Fitting a minibinder to a DUF86 domain-containing protein

A surface that mixes oily and charged side chains sets a binder two tasks. It must cover the nonpolar groups without crowding them, and it must leave each charge either a partner or access to water. The site on this DUF86 domain-containing protein, from the Bacteroidota/Chlorobiota group, is such a surface: helices rich in leucine, isoleucine and methionine, bordered by loops bearing glutamates. All structures and binding effects here are computed predictions, not measurements.

Target sequence: MSYNPPEILDQIETEIKVLLEIKKRVSRKQFFKDEFLKRTATRSFEIIGEATKKLPKEFRETHSEIEWKRMAGMRDILIHNYLEVDYELLWTVMEEEIPL

Starting binder sequence: SRREAAKKWAKKKGKAFNDLSDDEFDAFLRRLARSADDDSEEGRNDKEKPLEFFLAQAAYLIVLVRQ

Backbone model:
Amino acid sequence: MSYNPPEILDQIETEIKVLLEIKKRVSRKQFFKDEFLKRTATRSFEIIGEATKKLPKEFRETHSEIEWKRMAGMRDILIHNYLEVDYELLWTVMEEEIPL
Amino acid sequence: SRREAAKKWAKKKGKAFNDLSDDEFDAFLRRLARSADDDSEEGRNDKEKPLEFFLAQAAYLIVLVRQ
């Protein structure tokens, strides 16, 4: 429906920054004790995945540096099968230094 | 630069998949879908790399288009 890449990109960037803020502000122990943080991290990944699906073909074709086909395959598997219940996985990935 | 750092990180997180053909990659995804409840160390390792790859691609995209 939407062909508005700037708004979609805003959503993606915002949610990546949420993950960075969680990693910056809390320890592993605090993350696992706080249901709001766990749900927030899960939702941010879901939003990133959903938003990347919305990017139109024309936009994707002009940004071939991104591995769109493999990214899409992984997004579909991970978001639809794994994210609500594996907080250890989420924390492990958030520990990485995301270059933003 | 942030672009170079993001590119390097994305390449690092994609390295595990570089030698896979498209058919091998699709087979990996089907195996991953079947192992959704596998909480073993091997099962978690199988999920970690694809999630890291996904996030790295998303971050690289943002750096490429928002810088």
């Amino acid at each position: 429906m939407s062909y508005n890449p700037p708004e979609i990109l805003d959503q993606i960037e915002t949610e990546i920054k949420v993950l960075l803020e969680i990693k910056k502000r809390v320890s592993r122990k605090q993350f696992f004790k706080d249901e709001f943080l766990k749900r927030t991290a899960t939702r941010s990944f879901e939003i990133i995945g959903e938003a990347t699906k919305k990017l139109p073909k024309e936009f994707r074709e002009t940004h071939s540096e991104i591995e769109w086909k493999r990214m899409a395959g992984m997004r579909d598997i991970l978001i639809h099968n794994y994210l609500e219940v594996d907080y250890e996985l989420l924390w492990t990935v958030m520990e990485e230094e995301i270059p933003l | 630069s942030r672009r170079e750092a993001a590119k390097k990180w994305a390449k690092k997180k994609g390295k595990a998949f570089n030698d896979l053909s498209d058919d091998e990659f699709d087979a990996f995804l089907r195996r991953l879908a079947r192992s959704a409840d596998d909480d073993s160390e091997e099962g978690r390792n199988d999920k970690e790399k694809p999630l890291e790859f996904f996030l790295a691609q998303a971050a690289y995209l943002i750096v490429l288009v928002r810088q």

The binder has 67 residues and three helices, with helix 3 making most of the contacts. Each step alters the running best, initially the starting binder, and is compared with it. Replaced residues always belong to the binder, and the partners they touch belong to the target.

Step 1. F17->L/A59->F/I62->F. Loop residue F17 touches M74 and makes a backbone hydrogen bond to R70. In helix 3, A59 grazes I16, I98 and L100, while I62 lies against L9, I12, E13 and L100. Computed binding goes down sharply, and the starting binder stays. The variant has no reliable modelled placement, so its contacts cannot be read. The added rings may overcrowd helix 3's binding face.

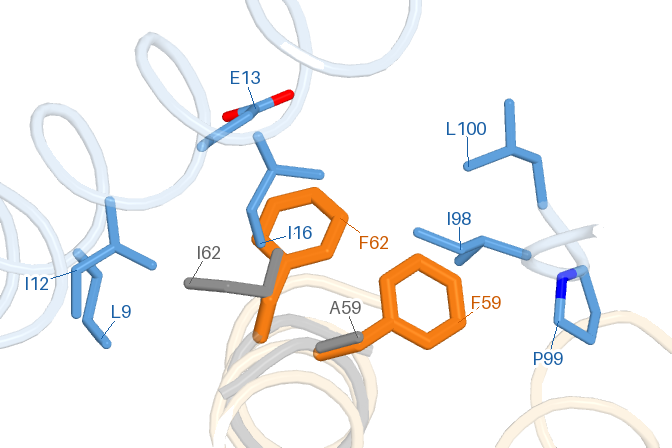
I62->F and A59->F near target L9, I12, E13, I16 and L100, with old side chains gray, new ones orange and target residues blue. These views use one predicted model apiece and draw its polar contacts as dashes; the text goes by what most predictions agree on, which may be fewer bonds.

Step 2. F53->I/Y60->F. In helix 3, F53 covers E67, R70 and M74, and Y60 meets E65 and I66. The variant is a much poorer predicted binder and is dropped. F60 keeps its partners, but I53 reaches only M74. Losing the ring at 53 or the hydroxyl at 60 could be responsible.

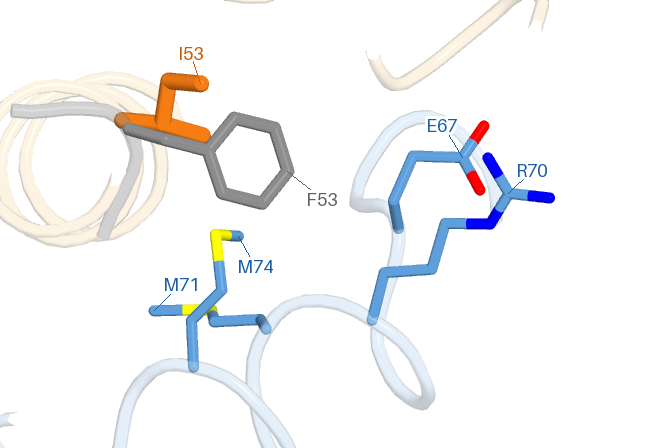
F53->I with target E67, R70, M71 and M74.

Step 3. W9->F/K47->R. W9 in helix 1 rests on E96, I98 and P99, and K47 in helix 3 touches L89. Predicted affinity increases, making this the running best. F9 lies against E97, I98 and P99, while R47 only brushes Y82, D86 and L89. The smaller ring may suit the target's terminal loop, and arginine may suit the nearby acidic D86, but their effects are not separated.

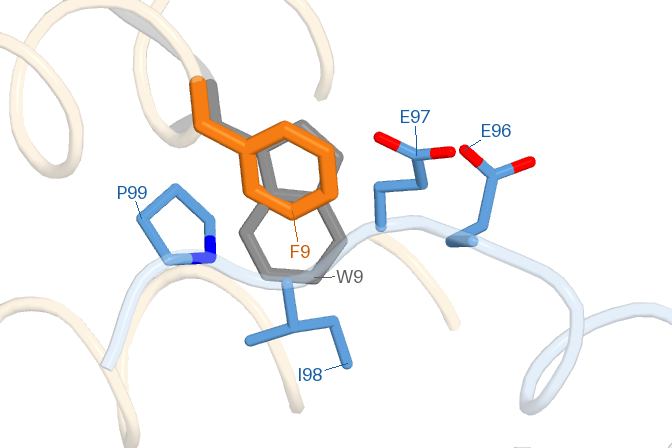
W9->F with target E96, E97, I98 and P99.

Step 4. R47->Y/F54->L. R47 has only those light contacts, whereas F54 in helix 3 sits among I48, G49, M71, M74 and R75. The pair scores below the running best and is discarded. Y47 gains L78 and firmer contact with Y82, but L54 retains only M71 and R75. Leucine probably underfills the space that the ring occupies beside the target's glycine.

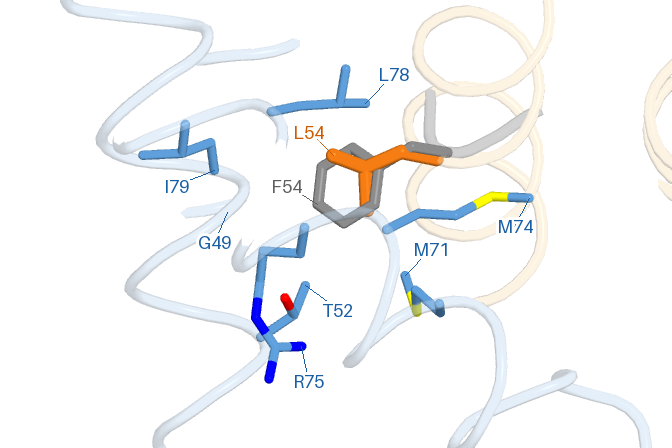
F54->L with target G49, M71, M74 and R75.

Step 5. K12->R/P50->A. K12 in helix 1 has no lasting partner, and P50 in helix 3 touches M74. Computed binding goes up, and both replacements are carried forward. R12 also lacks a steady partner, while A50 contacts L78 as well as M74. Alanine restores the backbone NH that proline lacks, which may help the helix settle against these nonpolar residues.

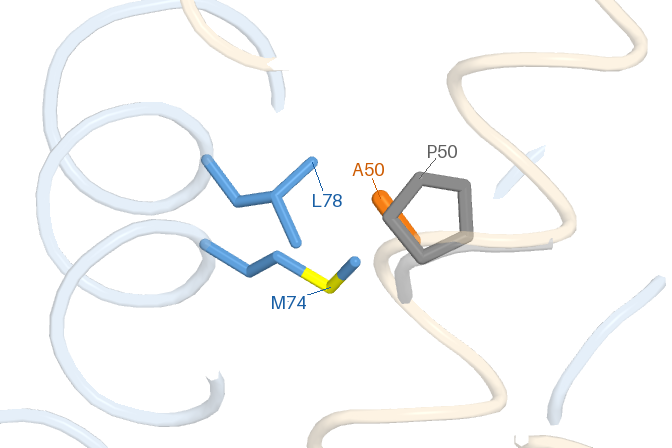
P50->A with target M74 and L78.

Step 6. E52->D/F53->Y/Q57->L. In helix 3, E52 touches V93 and the like-charged E96, and F53 covers E67, R70, M71 and M74. Q57 meets E67 and M71, hydrogen-bonding to the E67 backbone. This combination is a better predicted binder and becomes the running best. D52 keeps only V93, Y53 only M74, and L57 only M71. The shorter acid plausibly eases repulsion from E96, and leucine is a good nonpolar match for methionine, though no replacement can be credited alone. In this design, binder R12 forms a salt bridge with E96.

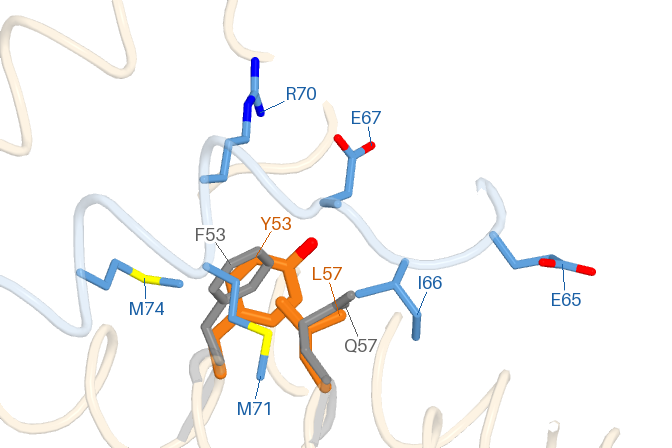
Q57->L and F53->Y with target E67, R70, M71 and M74.

Step 7. A58->Y/V63->L. In helix 3, A58 lightly touches I12, I16, I48 and M71, and V63 rests on L100. These replacements are predicted to destabilize the complex greatly and are not kept. Y58 presses against I12, I48, T52 and M71 and hydrogen-bonds to T52, while L63 adds P99. However, binder F54 loses G49 and M71, suggesting that the added bulk displaces a well-seated neighbour.

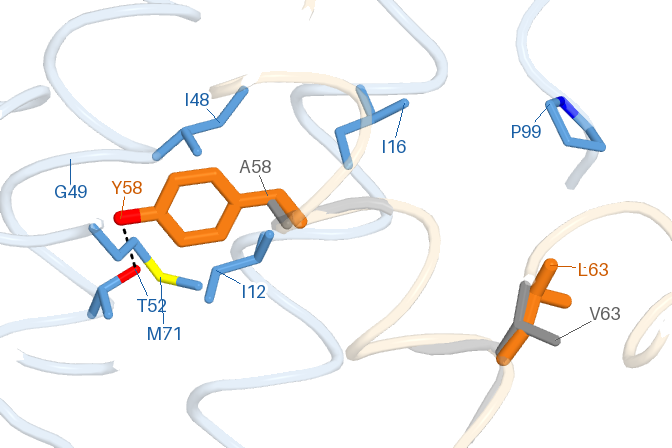
A58->Y and V63->L with target I12, I48, T52, M71 and P99.

Step 8. D52->R/F54->Q/R66->K. D52 touches V93, and F54 contacts I48, G49, M71 and R75. R66, at the end of helix 3, touches L9 and forms salt bridges with D10 and E13. Predicted affinity decreases steeply, leaving the running best in place. R52 pairs with E96 and E97, and K66 preserves the existing salt bridges, but Q54 holds only R75. As in step 4, losing the ring at 54 is a likely cost, and the new ion pairs do not rescue the design.

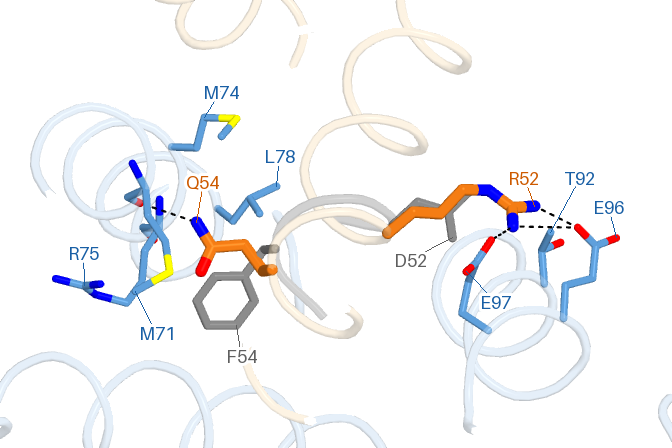
F54->Q and D52->R with target M71, R75, E96 and E97.

Step 9. L20->M/L29->I/V65->F. Loop residue L20 hydrogen-bonds to R70 through its backbone. L29 in helix 2 covers G73, M74 and I77, and V65 in helix 3 meets L9, F59 and H63. The variant scores far below the running best and is set aside. M20 and F65 keep the same partners, while I29 loses I77. That seems too little to explain the drop, although beta-branching at 29 or crowding at 65 may contribute.

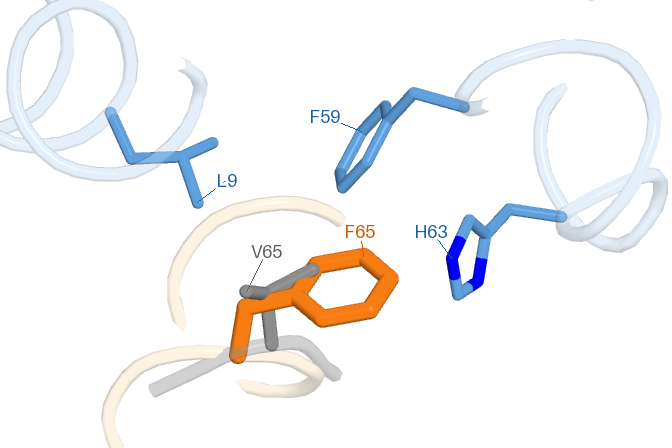
V65->F with target L9, F59 and H63.

Step 10. R12->K/R44->K. R12 has its salt bridge with E96, and R44 in helix 3 has no steady partner. Computed binding is essentially unchanged, so the running best stands. Neither lysine makes a lasting contact. The salt bridge therefore seems dispensable, which hints that P50->A mattered more than K12->R in step 5.

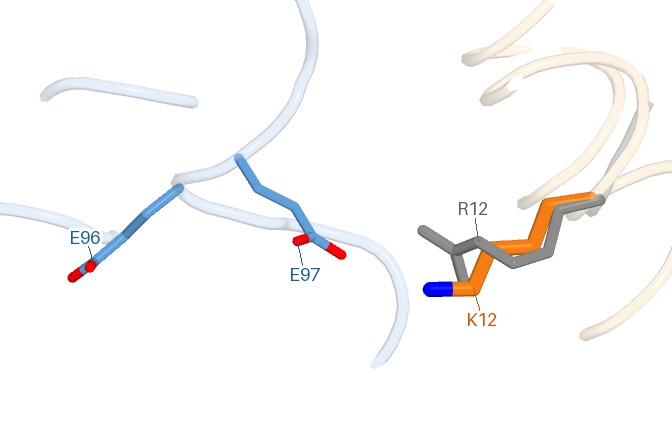
R12->K with target E96 and E97.

Step 11. A50->L/V65->Q. A50 lies against M74 and L78, and V65 against L9, F59 and H63. The result is a poorer predicted binder and is not retained. Both new residues keep those partners, and Q65 adds a hydrogen bond to H63, while binder A33 loses I77. Leucine may be too large at 50, or the longer side chain at 65 may fit less well than valine, as is also possible in step 9.

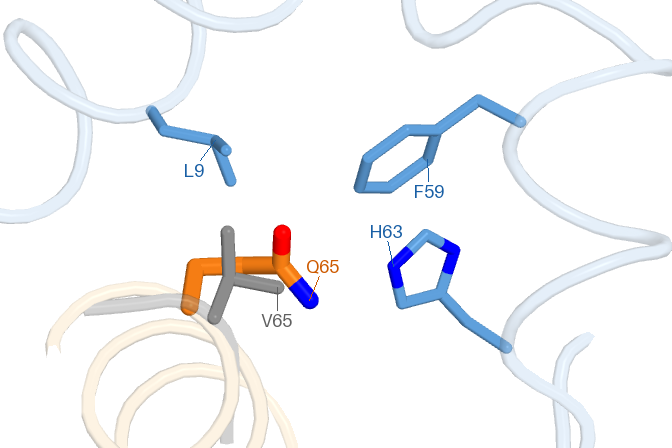
V65->Q with target L9, F59 and H63.

Step 12. A6->P/R44->Q. A6 in helix 1 just reaches P99, and R44 has no regular partner. Predicted affinity decreases, and the pair is dropped. P6 sits more firmly on P99 and Q44 remains unpaired, but binder R2 loses its hydrogen bond to the L100 backbone. Proline may distort helix 1, and removing a positive charge near an acidic surface may also hurt.

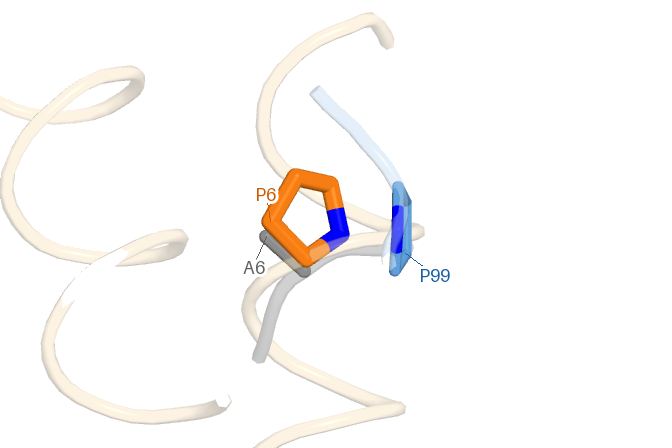
A6->P with target P99.

Step 13. F25->Y/A33->L. In helix 2, F25 lies on R70 and M74, and A33 touches I77. Computed binding goes down markedly, so neither is kept. Both positions retain their partners, and Y25 adds a hydrogen bond to the R70 backbone. The contacts do not explain the loss.

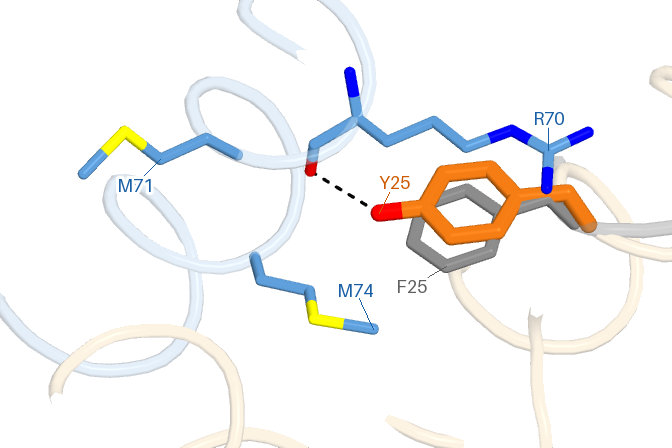
F25->Y with target R70, M71 and M74.

Step 14. L51->M/L55->E. In helix 3, L51 nestles among F45, L78, L83, L89 and V93, and L55 touches F45 and I98. The pair is predicted to destabilize the complex severely and is discarded. M51 trades F45 for L90, while E55 lies against F45, V93 and I98. The likeliest cost is stripping water from a carboxylate in a nonpolar patch that offers it no partner.

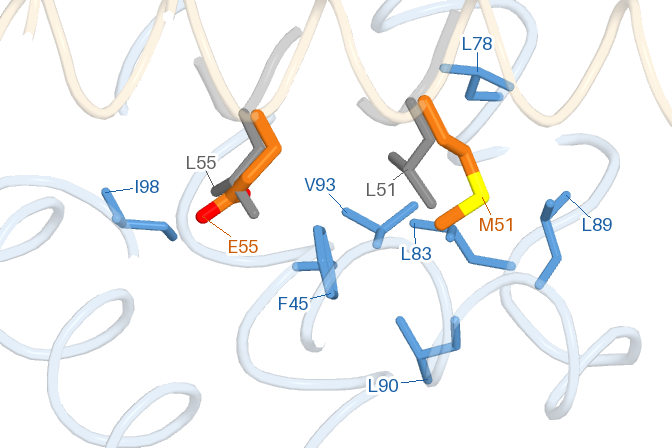
L51->M and L55->E with target F45, L78, L83, L89, L90, V93 and I98.

Step 15. R44->H/Y53->L. R44 makes no steady contact, and Y53 touches M74. This variant scores well below the running best and goes no further. H44 skims D86 and L89, and L53 still meets M74, but binder D52 loses V93 and binder V65 loses H63. Taken with step 2, this suggests that an aromatic ring at 53 helps seat the helix, although the lost charge at 44 may matter too.

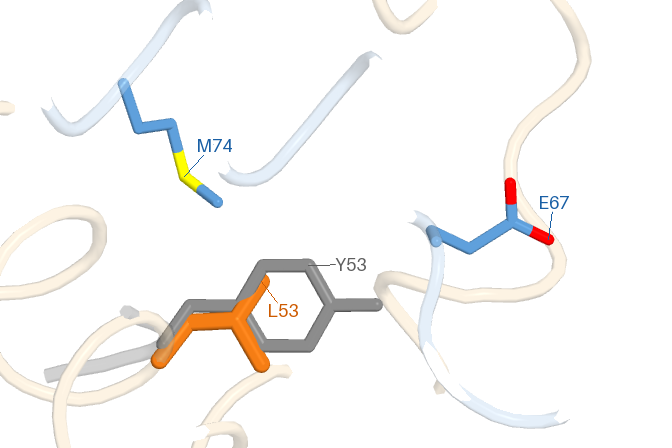
Y53->L with target E67 and M74.

Step 16. R2->W/A58->M/L61->M. R2 in helix 1 hydrogen-bonds to the L100 backbone. A58 grazes I12, I16, I48 and M71, and L61 in helix 3 contacts L9, F59, I66 and W68. Predicted affinity decreases greatly, and the running best is retained. W2 loses the hydrogen bond, M58 presses on I12, I48, T52 and M71, and M61 exchanges F59 for target L55. Binder F54 again loses G49, as in step 7, consistent with bulk at 58 pushing the helix out of position.

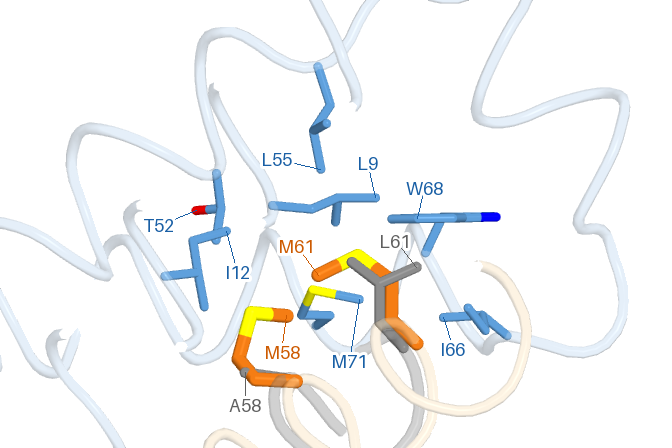
L61->M and A58->M with target L9, I12, T52, L55, I66, W68 and M71.

Step 17. L32->I/R47->L. L32 in helix 2 touches I77, and R47 brushes L78, D86 and L89. Computed binding goes down, and the pair is not adopted. I32 keeps I77 and adds a backbone hydrogen bond to Y82, while L47 rests on Y82 and L89. Binder R2 and A33 lose their partners. Here and in step 4, firmer nonpolar contact at 47 accompanies a decline, so a positive charge near D86 may be more useful.

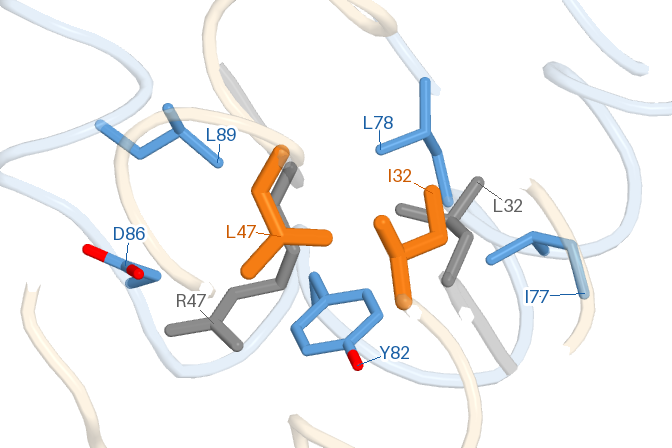
R47->L and L32->I with target I77, L78, Y82, D86 and L89.

The best design overall comes from step 6 and carries W9->F/K12->R/K47->R/P50->A/E52->D/F53->Y/Q57->L. It is a far better predicted binder than the start, and its interface is modelled with confidence.

Final binder sequence: SRREAAKKFAKRKGKAFNDLSDDEFDAFLRRLARSADDDSEEGRNDREKALDYFLALAAYLIVLVRQ

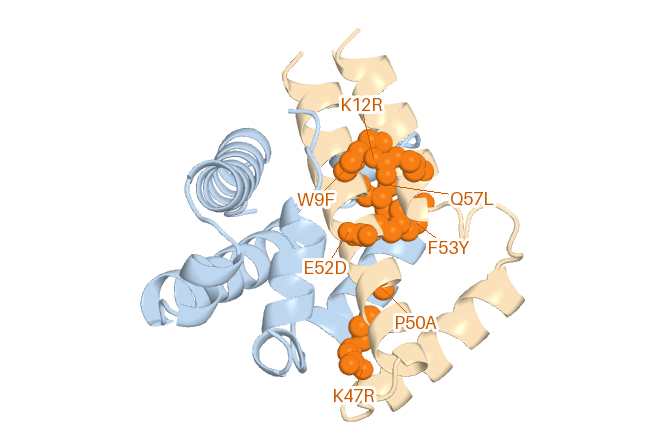
The whole final complex, with the target pale blue, the binder pale orange and the side chains that differ from the start as orange spheres.

The predictions favor a closely fitted nonpolar face on binder helix 3. Leucines at 51 and 55 cover the patch around target F45, and phenylalanine at 54 fits beside target I48, G49 and M71. Binder L61, I62 and V65 gather around target L9. Alanine suits binder positions 50 and 58, an aromatic ring suits 53, and leucine suits 57. Binder F25 and L29 extend the interface over target M74, and binder F9 covers the loop around target P99.

At the edges, the favored design pairs binder R66 with target D10 and E13, binder K13 with target E96, and binder D22 with target R70. It also has arginine at 47 and a short acid at 52. Because replacements always come in groups, these individual preferences remain inferences.

The predictions argue against bulk at binder positions 58 and 59, a charge at 55, proline at 6, and loss of the rings at 53 and 54. Extra hydrogen bonds and salt bridges repeatedly appear in poorer predicted binders, so preserving the nonpolar fit seems more important than adding polar contacts.